How does a small helical protein hold a surface that is greasy in the middle, charged along one flank and edged by a glycine-rich loop? Greasy side chains must cover the middle, charges must find opposite partners, and the loop offers little side chain to grip. The target is a Hemerythrin-like domain-containing protein from Alphaproteobacteria, and the binder is a 66-residue minibinder. Every structure and every outcome described here is calculated; nothing has been measured in a laboratory.

Target sequence: MRISNTNSLRPTQGPGDARGKGPAMKDLPETDVPQETGALIDHILTRYHEMHREDLASLVLLADRVERVHADDPEAPTGLAAAIRTLAGEMEDHMMKEEMILFPAMRAGGGPGIEHPIAVMRADHDDHAENIALIRRLTCDLTPPEHACGSWRSLYGGLTTLFDDLGAHIALENNVLFPRFEQA

Starting binder sequence: QLSEEEKEKQREKMKEFYRDTLSVLRRRLKAVEKAIEKGEDTEKARKKREEIKVWIKYIEEELKEL

Computed backbone of the complex, before any changes:
């Protein structure tokens, strides 16, 4: 029971905090975040949108395999592949609205009423939280059982990385990009 | 810096992009409204319908300004 002394600001920074290091701004030194809106949009597209598509496609296949191989295991994450497919579909719809409508409008300087499409995007970000919560419940907060094979551990590790990336992506949009266009 | 000719070209590209996007959105709106009419009137379907209308309205207003 050797607890942190007086560091009450972060008493929960124990072993379970690896995923809580939402590393968006920590992985990009403050001076490396593009300042110009067009460059920021390019960064979001390549660092996050492209990566999410690749990661989700790969994780769906891996989840299908883990569920099939471990069908007899009572700790197997039954329903996980379906949950990842749901998240993937919602993410694709969300990213397409940004890529086809919102980001081109932002590159052109935005316009009157852009706060309404932005509000739709912010609501999408909240909806992702529901899908993530389901996946965490199906996987015991992305904690593989002690007997889990390598594929099973790789699946949960990949989901951990995806969720960290998604958190960083959402923070960048909600806290940096969108506010540029919500001010009159 | 873009010349006046380049600005006009860019505006024409944006108009074409918006028209194409509207065509897609209007087809999606019609499909959602048809599903609701056929009895798939769920809260999720109604939310999707209203969302598509937000996007359509925004693009229509932008086209007026271009």
């Amino acid at each position: 029971m050797r607890i942190s002394n007086t560091n009450s600001l972060r008493p929960t920074q124990g072993p379970g905090d690896a995923r809580g290091k939402g590393p968006a701004m920590k992985d990009l030194p403050e001076t490396d975040v593009p300042q110009e809106t067009g460059a920021l949009i390019d960064h979001i597209l390549t660092r996050y949108h492209e990566m999410h598509r690749e990661d989700l496609a790969s994780l769906v296949l891996l989840a299908d395999r883990v569920e099939r191989v471990h069908a007899d295991d009572p700790e197997a994450p039954t329903g996980l592949a379906a949950a990842i497919r749901t998240l993937a579909g919602e993410m694709e719809d969300h990213m397409m609205k940004e890529e086809m409508i919102l980001f081109p409008a932002m590159r052109a300087g935005g316009g009157p009423g852009i706060e309404h499409p932005i509000a739709v995007m912010r609501a999408d970000h909240d909806d992702h939280a529901e899908n993530i919560a389901l996946i965490r419940r199906l996987t015991c907060d992305l904690t593989p059982p002690e007997h889990a094979c390598g594929s099973w551990r790789s699946l949960y590790g990949g989901l951990t990385t995806l969720f960290d990336d998604l958190g960083a992506h959402i923070a960048l949009e909600n806290n940096v990009l969108f506010p540029r266009f919500e001010q009159a | 810096q873009l010349s006046e000719e380049e600005k006009e070209k860019q505006r024409e590209k944006m108009k074409e992009f918006y028209r194409d996007t509207l065509s897609v959105l209007r087809r999606r709106l019609k499909a959602v409204e048809k599903a609701i009419e056929k009895g798939e009137d769920t809260e999720k379907a109604r939310k999707k319908r209203e969302e598509i209308k937000v996007w359509i309205k925004y693009i229509e207003e932008e086209l007026k300004e271009l």

On the target, Met100, Ile101, Leu102, Pro104 and Ala105 form the greasy middle, Asp93, Lys97 and Asp124 bring charge, and Gly110 to Gly113 lie in the loop. The binder lays two helices across this site. Helix 1 brings Met14, Phe17 and Thr21; helix 2 brings Lys48, Glu51, Val54, Trp55, Tyr58 and Ile59. The starting design is the first current lead, and each variant is compared with the lead of its moment.

## Variant 1: F17L

Problem: Position 17 lies in the binder's helix 1, facing the greasy middle. What happens when its flat aromatic ring becomes a smaller, branched aliphatic chain?

Solution: F17L is computed to be strongly favorable, and it becomes the current lead. Leu17 keeps the contacts Phe17 had, with the target's Met100 and Pro104. The news is next door: the binder's Tyr18 now hydrogen-bonds to the backbone of the target's Ile101 and rests on its side chain, and Tyr58 reaches Ile101 too. Perhaps the smaller side chain lets the helices settle closer.

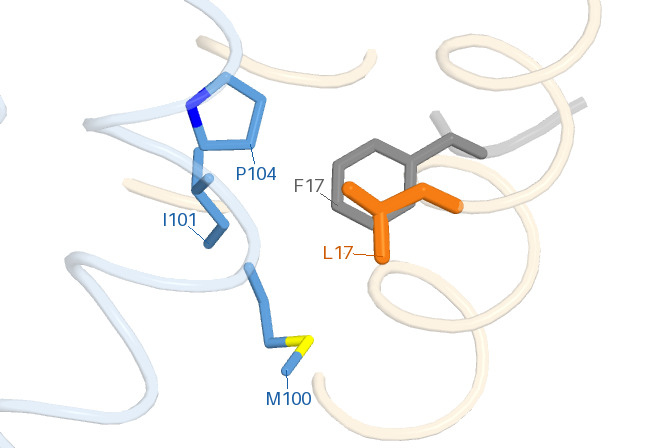
The F17L change in close-up, old side chain gray and new one orange, with the target's Met100, Ile101 and Pro104 in blue. These views use one predicted model apiece and draw its polar contacts as dashes; a bond that most other predictions lack is treated as absent in the text.

## Variant 2: L17V, Y18F and Y58I

Problem: Three contact positions change together. Leu17 is shortened, Tyr18 loses its hydroxyl, and Tyr58 on helix 2 trades its ring for an aliphatic chain. Can the site be held this way?

Solution: This variant is far inferior by the score, and the lead stands. Leu17 had covered Met100 and Pro104 of the target, Tyr18 had held Ile101, and Tyr58 had spanned Ile101, Ala105, Gly113, Ile114 and Pro117. The model finds no placement it trusts for the new trio. Lost greasy and aromatic surface is a likely reason, but the three changes cannot be separated.

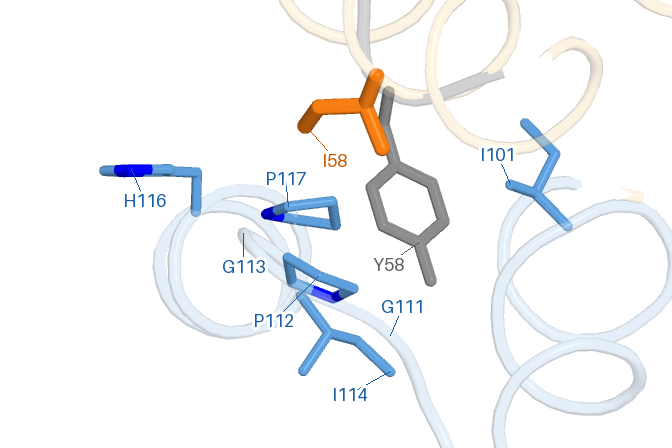
The Y58I change, with the variant laid onto the earlier design's pose, near the target's Ile101, Gly111, Pro112, Gly113, Ile114, His116 and Pro117.

## Variant 3: I59E

Problem: Ile59 sits on helix 2, on the side facing the target. Can a negatively charged side chain take its place?

Solution: I59E, made alone, is computed to be strongly unfavorable and is dropped. Ile59 had rested on the target's Ile101; with Glu59 no reliable pose emerges. The probable cause is that a charge is costly to bury against a greasy partner.

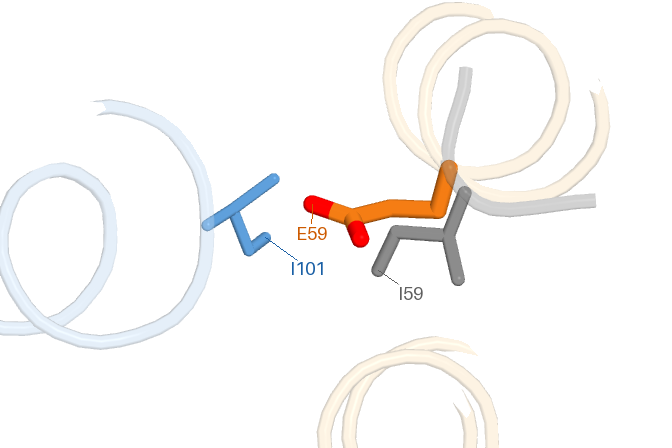
The I59E change, with the variant laid onto the earlier design's pose, near the target's Ile101.

## Variant 4: V54N and E62L

Problem: On helix 2, V54N puts a polar amide where an aliphatic chain was, while E62L does the reverse nearer the end of the chain. How does the trade balance?

Solution: It is far inferior by the score, so neither change is kept. Val54 had covered the target's His116, Pro117 and Val120; Asn54 holds nothing steadily. Leu62 only grazes Ala105. The whole pose shifts: the binder's Thr21 and Val24 gain Met100, but Leu17 loses it and Tyr18 loses Ile101. A polar amide probably suits the greasy spot under position 54 poorly, though E62L may share the blame.

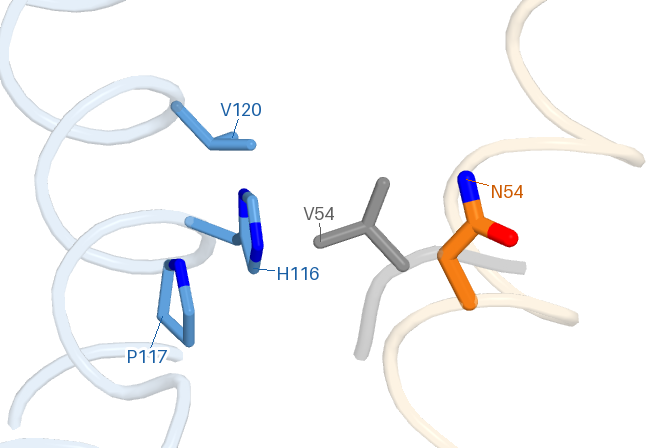
The V54N change in close-up, with the target's His116, Pro117 and Val120.

## Variant 5: L17V, E51K and W55Y

Problem: Leu17 is shortened again, Glu51 on helix 2 flips from negative to positive, and Trp55 becomes the smaller Tyr. Does the interface tolerate all three?

Solution: The variant is computed to be strongly unfavorable, and the lead is unchanged. Trp55 had been the broadest contact, touching the target's Lys97, Ile101, Leu102, Pro117, Val120 and Met121. Glu51 had leaned on Val120, with the like charge of Asp124 close by. No dependable pose replaces these. Less greasy surface may be to blame, but no single change can be singled out.

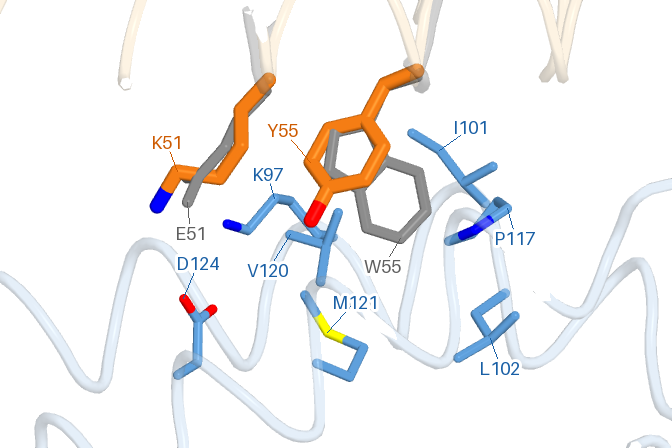
The W55Y and E51K changes, with the variant laid onto the earlier design's pose, near the target's Lys97, Ile101, Leu102, Pro117, Val120, Met121 and Asp124.

## Variant 6: K48G and E62D

Problem: K48G removes a whole charged side chain from helix 2, and E62D shortens an acid. How much do these outer positions matter?

Solution: The pair is inferior by the score, by a plain rather than a large step, and is not carried forward. Lys48 had formed a salt bridge with the target's Asp93; Gly48 has nothing to offer it. Asp62 merely brushes Gly111, much as Glu62 had. Tyr18 and Tyr58 also lose Ile101. The missing salt bridge is a plausible cause, though glycine also loosens helices.

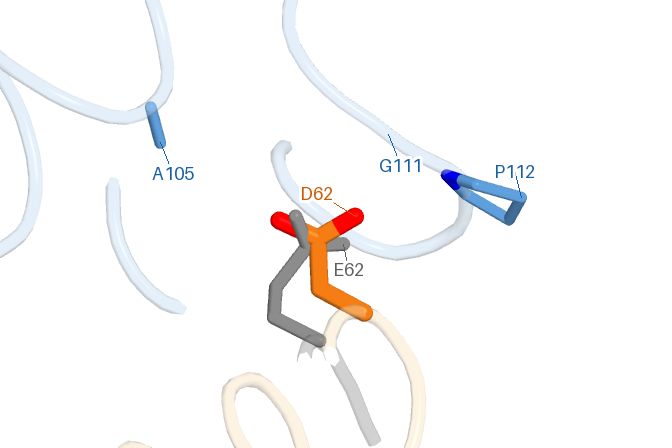
The E62D change in close-up, with the target's Ala105, Gly111 and Pro112.

## Variant 7: Y18K and Y58K

Problem: Two tyrosines, one on each helix, become lysines. Can long, positively charged chains do the work of aromatic rings?

Solution: The double change is computed to be strongly unfavorable and is set aside. Both tyrosines had met the target's Ile101, and Tyr58 had also covered Ala105, Gly113, Ile114 and Pro117. The lysines give no pose worth trusting, presumably because their charge finds no match among such greasy neighbors.

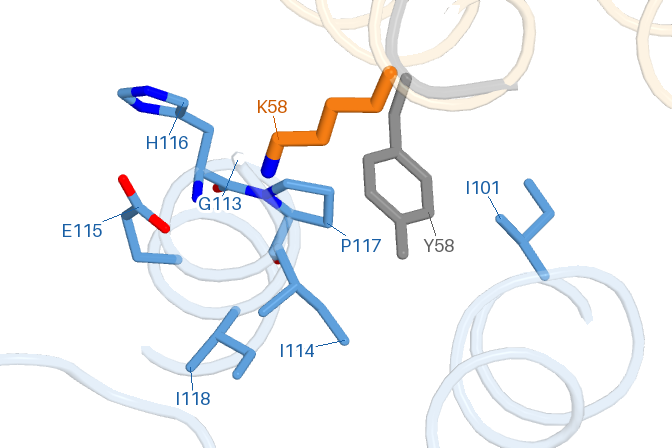
The Y58K change, with the variant laid onto the earlier design's pose, near the target's Ile101, Gly113, Ile114, Glu115, His116, Pro117 and Ile118.

## Variant 8: E51D and Y58I

Problem: Glu51 keeps its charge but loses length, and Tyr58 again becomes an aliphatic Ile. Is greasiness enough at position 58?

Solution: By the score this variant is far inferior, and the lead holds. Again the model cannot settle the complex, so the contacts of Glu51 with Val120 and of Tyr58 with its five target residues have no clear successors. Ile is greasy but lacks a ring's flat breadth, which may matter here; E51D remains a possible contributor.

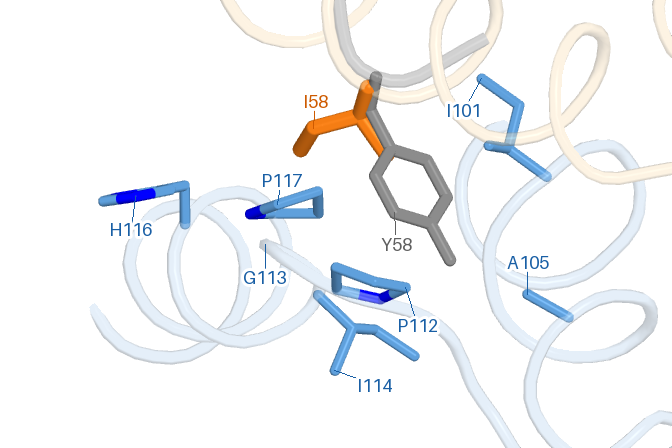
The Y58I change, with the variant laid onto the earlier design's pose, near the target's Ile101, Ala105, Pro112, Gly113, Ile114, His116 and Pro117.

## Variant 9: Y18F and Y58F

Problem: Both tyrosines keep their rings but lose their hydroxyls. Is the polar group worth having?

Solution: The pair is superior by the score, and both changes enter the current lead. Phe18 gives up the hydrogen bond to the backbone of Ile101 but stays against that residue and adds Pro104. Phe58 keeps all of Tyr58's target contacts. A likely gain is that no hydroxyl has to be buried among greasy residues, though the share of each change is unknown.

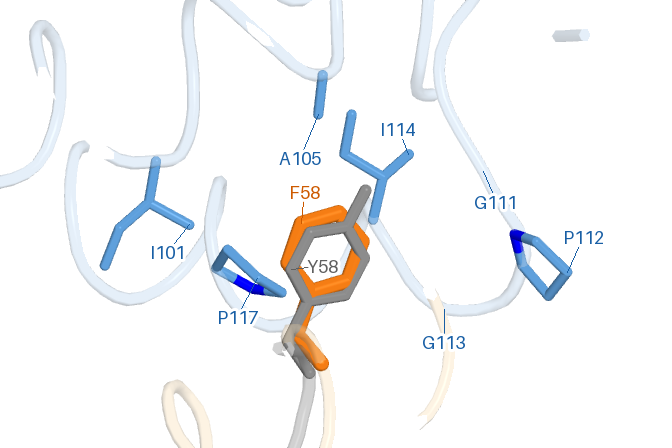
The Y58F change in close-up, with the target's Ile101, Ala105, Gly111, Pro112, Gly113, Ile114 and Pro117.

## Variant 10: M14Y and E62T

Problem: Near the start of the helix 1 contacts, flexible Met14 becomes a tyrosine, while Glu62 becomes a small, neutral Thr. Does either end of the interface respond?

Solution: The result is neutral, level with the lead, so the lead stays. Tyr14 keeps the target's Pro104 but loses Ala108, and Thr62 still only skims Gly111 and Pro112. Elsewhere Phe58 swaps Gly113 for Gly111, and the binder's Glu65 gains Pro112. These small gains and losses may simply cancel.

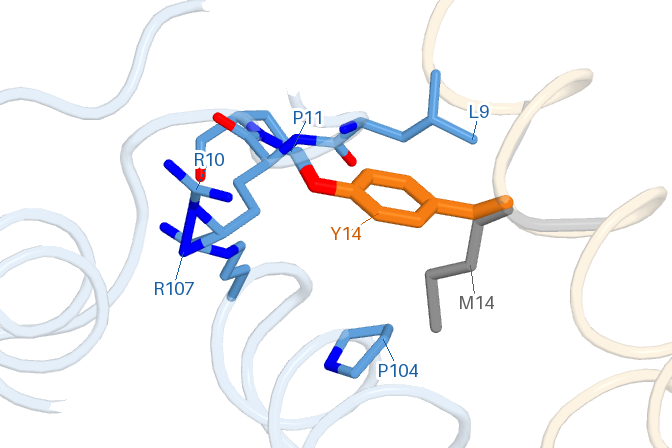
The M14Y change, with the old binder laid onto the new pose, near the target's Leu9, Arg10, Pro11, Pro104 and Arg107.

## Variant 11: F18Y, F58Y and I59H

Problem: The two phenylalanines regain their hydroxyls, and Ile59 becomes a polar histidine. What does the added polarity do?

Solution: It is computed to be strongly unfavorable, and nothing is kept. No convincing pose replaces the contacts of Phe18, Phe58 and Ile59, all three of which had met the target's Ile101. The two tyrosines were present in the previous lead, which was docked with confidence, so I59H is the likelier culprit, perhaps through its polarity.

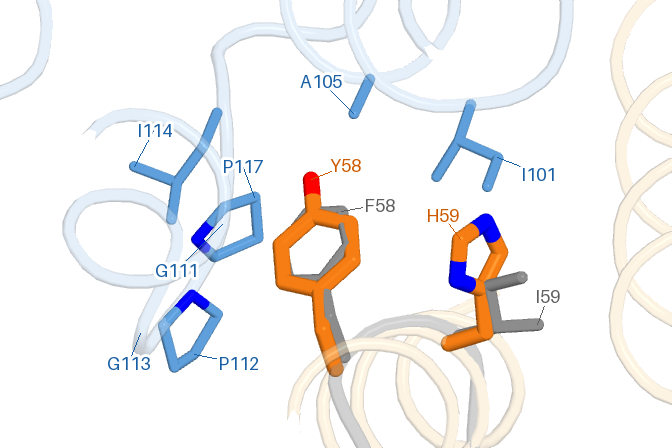
The F58Y and I59H changes, with the variant laid onto the earlier design's pose, near the target's Ile101, Ala105, Gly111, Pro112, Gly113, Ile114 and Pro117.

## Variant 12: F18N and E51L

Problem: A ring on helix 1 becomes a polar amide, and an acid on helix 2 becomes greasy. Can the two roles be exchanged?

Solution: The exchange is far inferior by the score and is rejected. Phe18 had covered Ile101 and Pro104 of the target. Glu51 now had a salt bridge with Lys97 and contact with Val120, despite nearby Asp93 and Asp124. With no trustworthy pose, the loss of both the ring and the charge pairing is a fair guess at the cause.

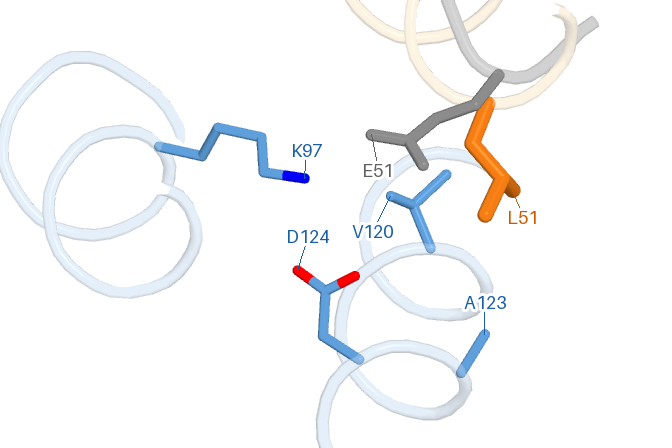
The E51L change in close-up, with the target's Lys97, Val120, Ala123 and Asp124.

## Variant 13: K57N

Problem: Lys57 lies on helix 2 among contact residues. Does swapping its charge for a neutral amide matter?

Solution: K57N is neutral by the score, and the lead keeps Lys57. Neither side chain holds the target steadily, which fits a position that points away from the interface.

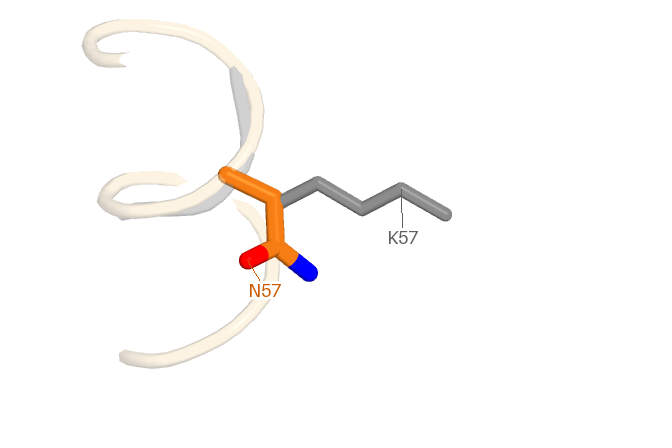
The K57N change in close-up, where no target residue is near enough to be drawn.

## Variant 14: E51M, F58Y and I59P

Problem: Glu51 loses its charge, Phe58 regains a hydroxyl, and Ile59 becomes proline, within a helix. Does helix 2 still work?

Solution: The variant is computed to be strongly unfavorable and goes no further. The model offers no firm pose to replace Glu51 at Lys97, Phe58 across the greasy patch, or Ile59 on Ile101. Proline generally disrupts helices, so I59P is a strong suspect, but the test does not isolate it.

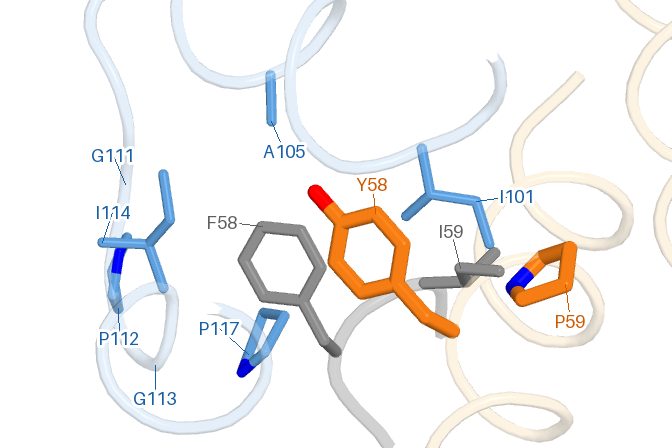
The F58Y and I59P changes in close-up, with the target's Ile101, Ala105, Gly111, Pro112, Gly113, Ile114 and Pro117.

## Variant 15: F18V and E51F

Problem: Phe18 shrinks to Val, while Glu51 becomes a large aromatic. Can a ring at 51 make up for one lost at 18?

Solution: Far inferior by the score, the variant leaves the lead in place. Phe18's hold on Ile101 and Pro104 and Glu51's salt bridge with Lys97 have no confident replacement. Phe51 cannot pair with a lysine's charge as an acid does, which may contribute alongside the smaller side chain at 18.

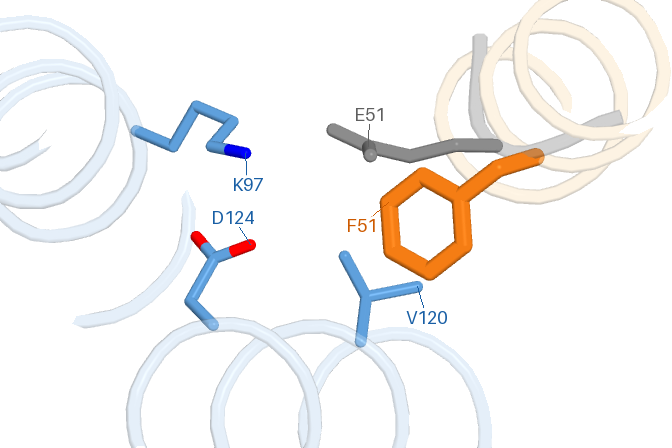
The E51F change, with the variant laid onto the earlier design's pose, near the target's Lys97, Val120 and Asp124.

## Variant 16: L17Q, E51N and E62D

Problem: Leu17 and Glu51 both become neutral amides, and Glu62 is shortened. Can polar groups serve at the core?

Solution: The trio is inferior by the score, plainly but not drastically, and is dropped. Gln17 hydrogen-bonds to the backbone of the target's Met100 but loses Pro104. Asn51 keeps Val120 without the salt bridge to Lys97, and Lys48 loses Asp93. The new hydrogen bond probably does not repay the lost charge pairs and greasy contact.

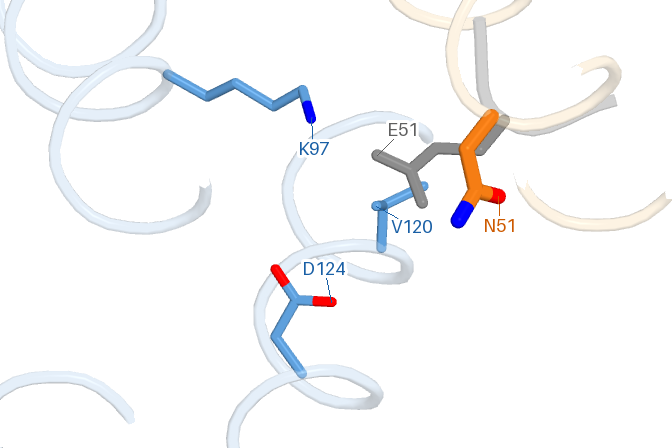
The E51N change in close-up, with the target's Lys97, Val120 and Asp124.

## Variant 17: M14L, E62M and E65M

Problem: Met14 becomes a branched Leu, and two acids near the end of helix 2 become long, greasy methionines. Does the loop edge welcome them?

Solution: The trio is superior by the score, and all three changes join the current lead. Met62 now rests on the target's Ala105, where Glu62 had only grazed its surroundings, and Met65 reaches Gly111, where Glu65 had no steady contact. Leu14 keeps Pro104 but gives up Ala108, while Phe18 gains Ala105. Greasy chains probably suit this uncharged edge better than acids, though the three effects are not separated.

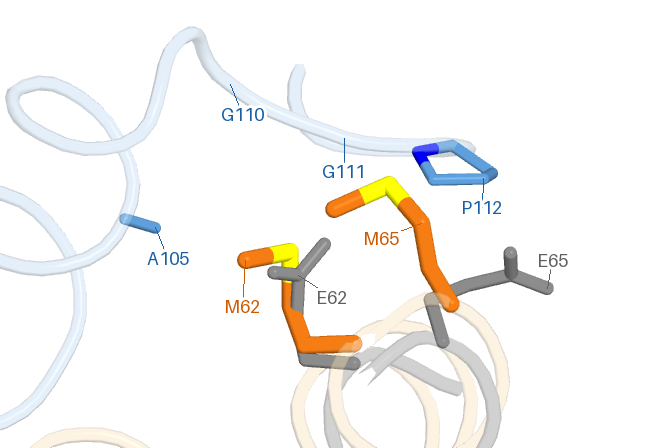
The E62M and E65M changes in close-up, with the target's Ala105, Gly110, Gly111 and Pro112.

## Variant 18: W55M

Problem: Trp55, in the middle of helix 2, becomes a slim, flexible methionine. Does the site need the big ring?

Solution: W55M is neutral by the score, so the lead keeps Trp55. Met55 retains Lys97, Ile101, Pro117 and Val120 of the target but loses Leu102 and Met121. The binder's Lys47 gains a salt bridge with Asp127, which may offset the loss.

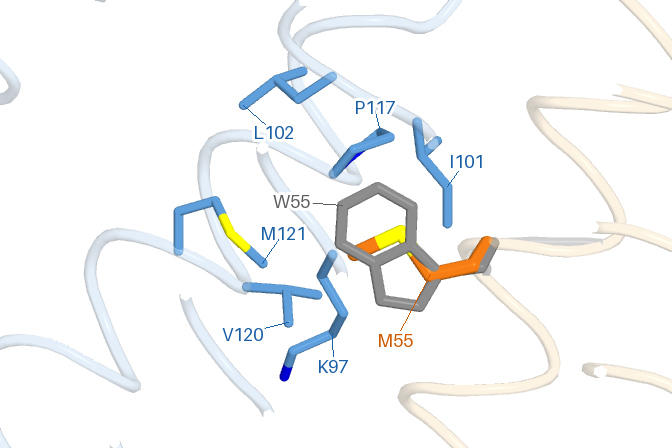
The W55M change in close-up, with the target's Lys97, Ile101, Leu102, Pro117, Val120 and Met121.

## The overall best

The best design is the lead from variant 17. It carries M14L, F17L, Y18F, Y58F, E62M and E65M, and is computed to be far superior to the starting design.

Final binder sequence: QLSEEEKEKQREKLKELFRDTLSVLRRRLKAVEKAIEKGEDTEKARKKREEIKVWIKFIEEMLKML

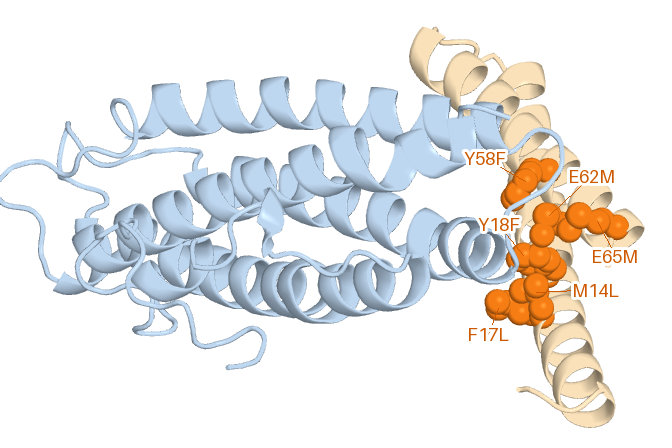
The whole final complex, target pale blue and binder pale orange, with the side chains that differ from the start shown as orange spheres.

## What this target wants from a binder

The predictions favor a greasy core across both helices. Position 17 does best with Leu: Phe is inferior, and Val and Gln appear only in losing combinations. Positions 18 and 58 favor Phe, gained as a pair; Ile at 58, Val or Asn at 18, and Lys at both all occur in losing variants. Position 59 should stay Ile, since Glu fails there by itself and His and Pro fail in company. Val54 looks worth keeping, though its one replacement, Asn, came with another change.

Around that core, Lys48 pairs with the target's Asp93 and Glu51 with its Lys97. Every variant that replaces either loses, but never through that change alone. At the loop edge, Met at 62 and 65 is favored together with Leu14. Position 55 accepts Trp or Met equally, and position 57 seems free. What to avoid, on these predictions, is charge or polarity against Ile101 and its greasy neighbors.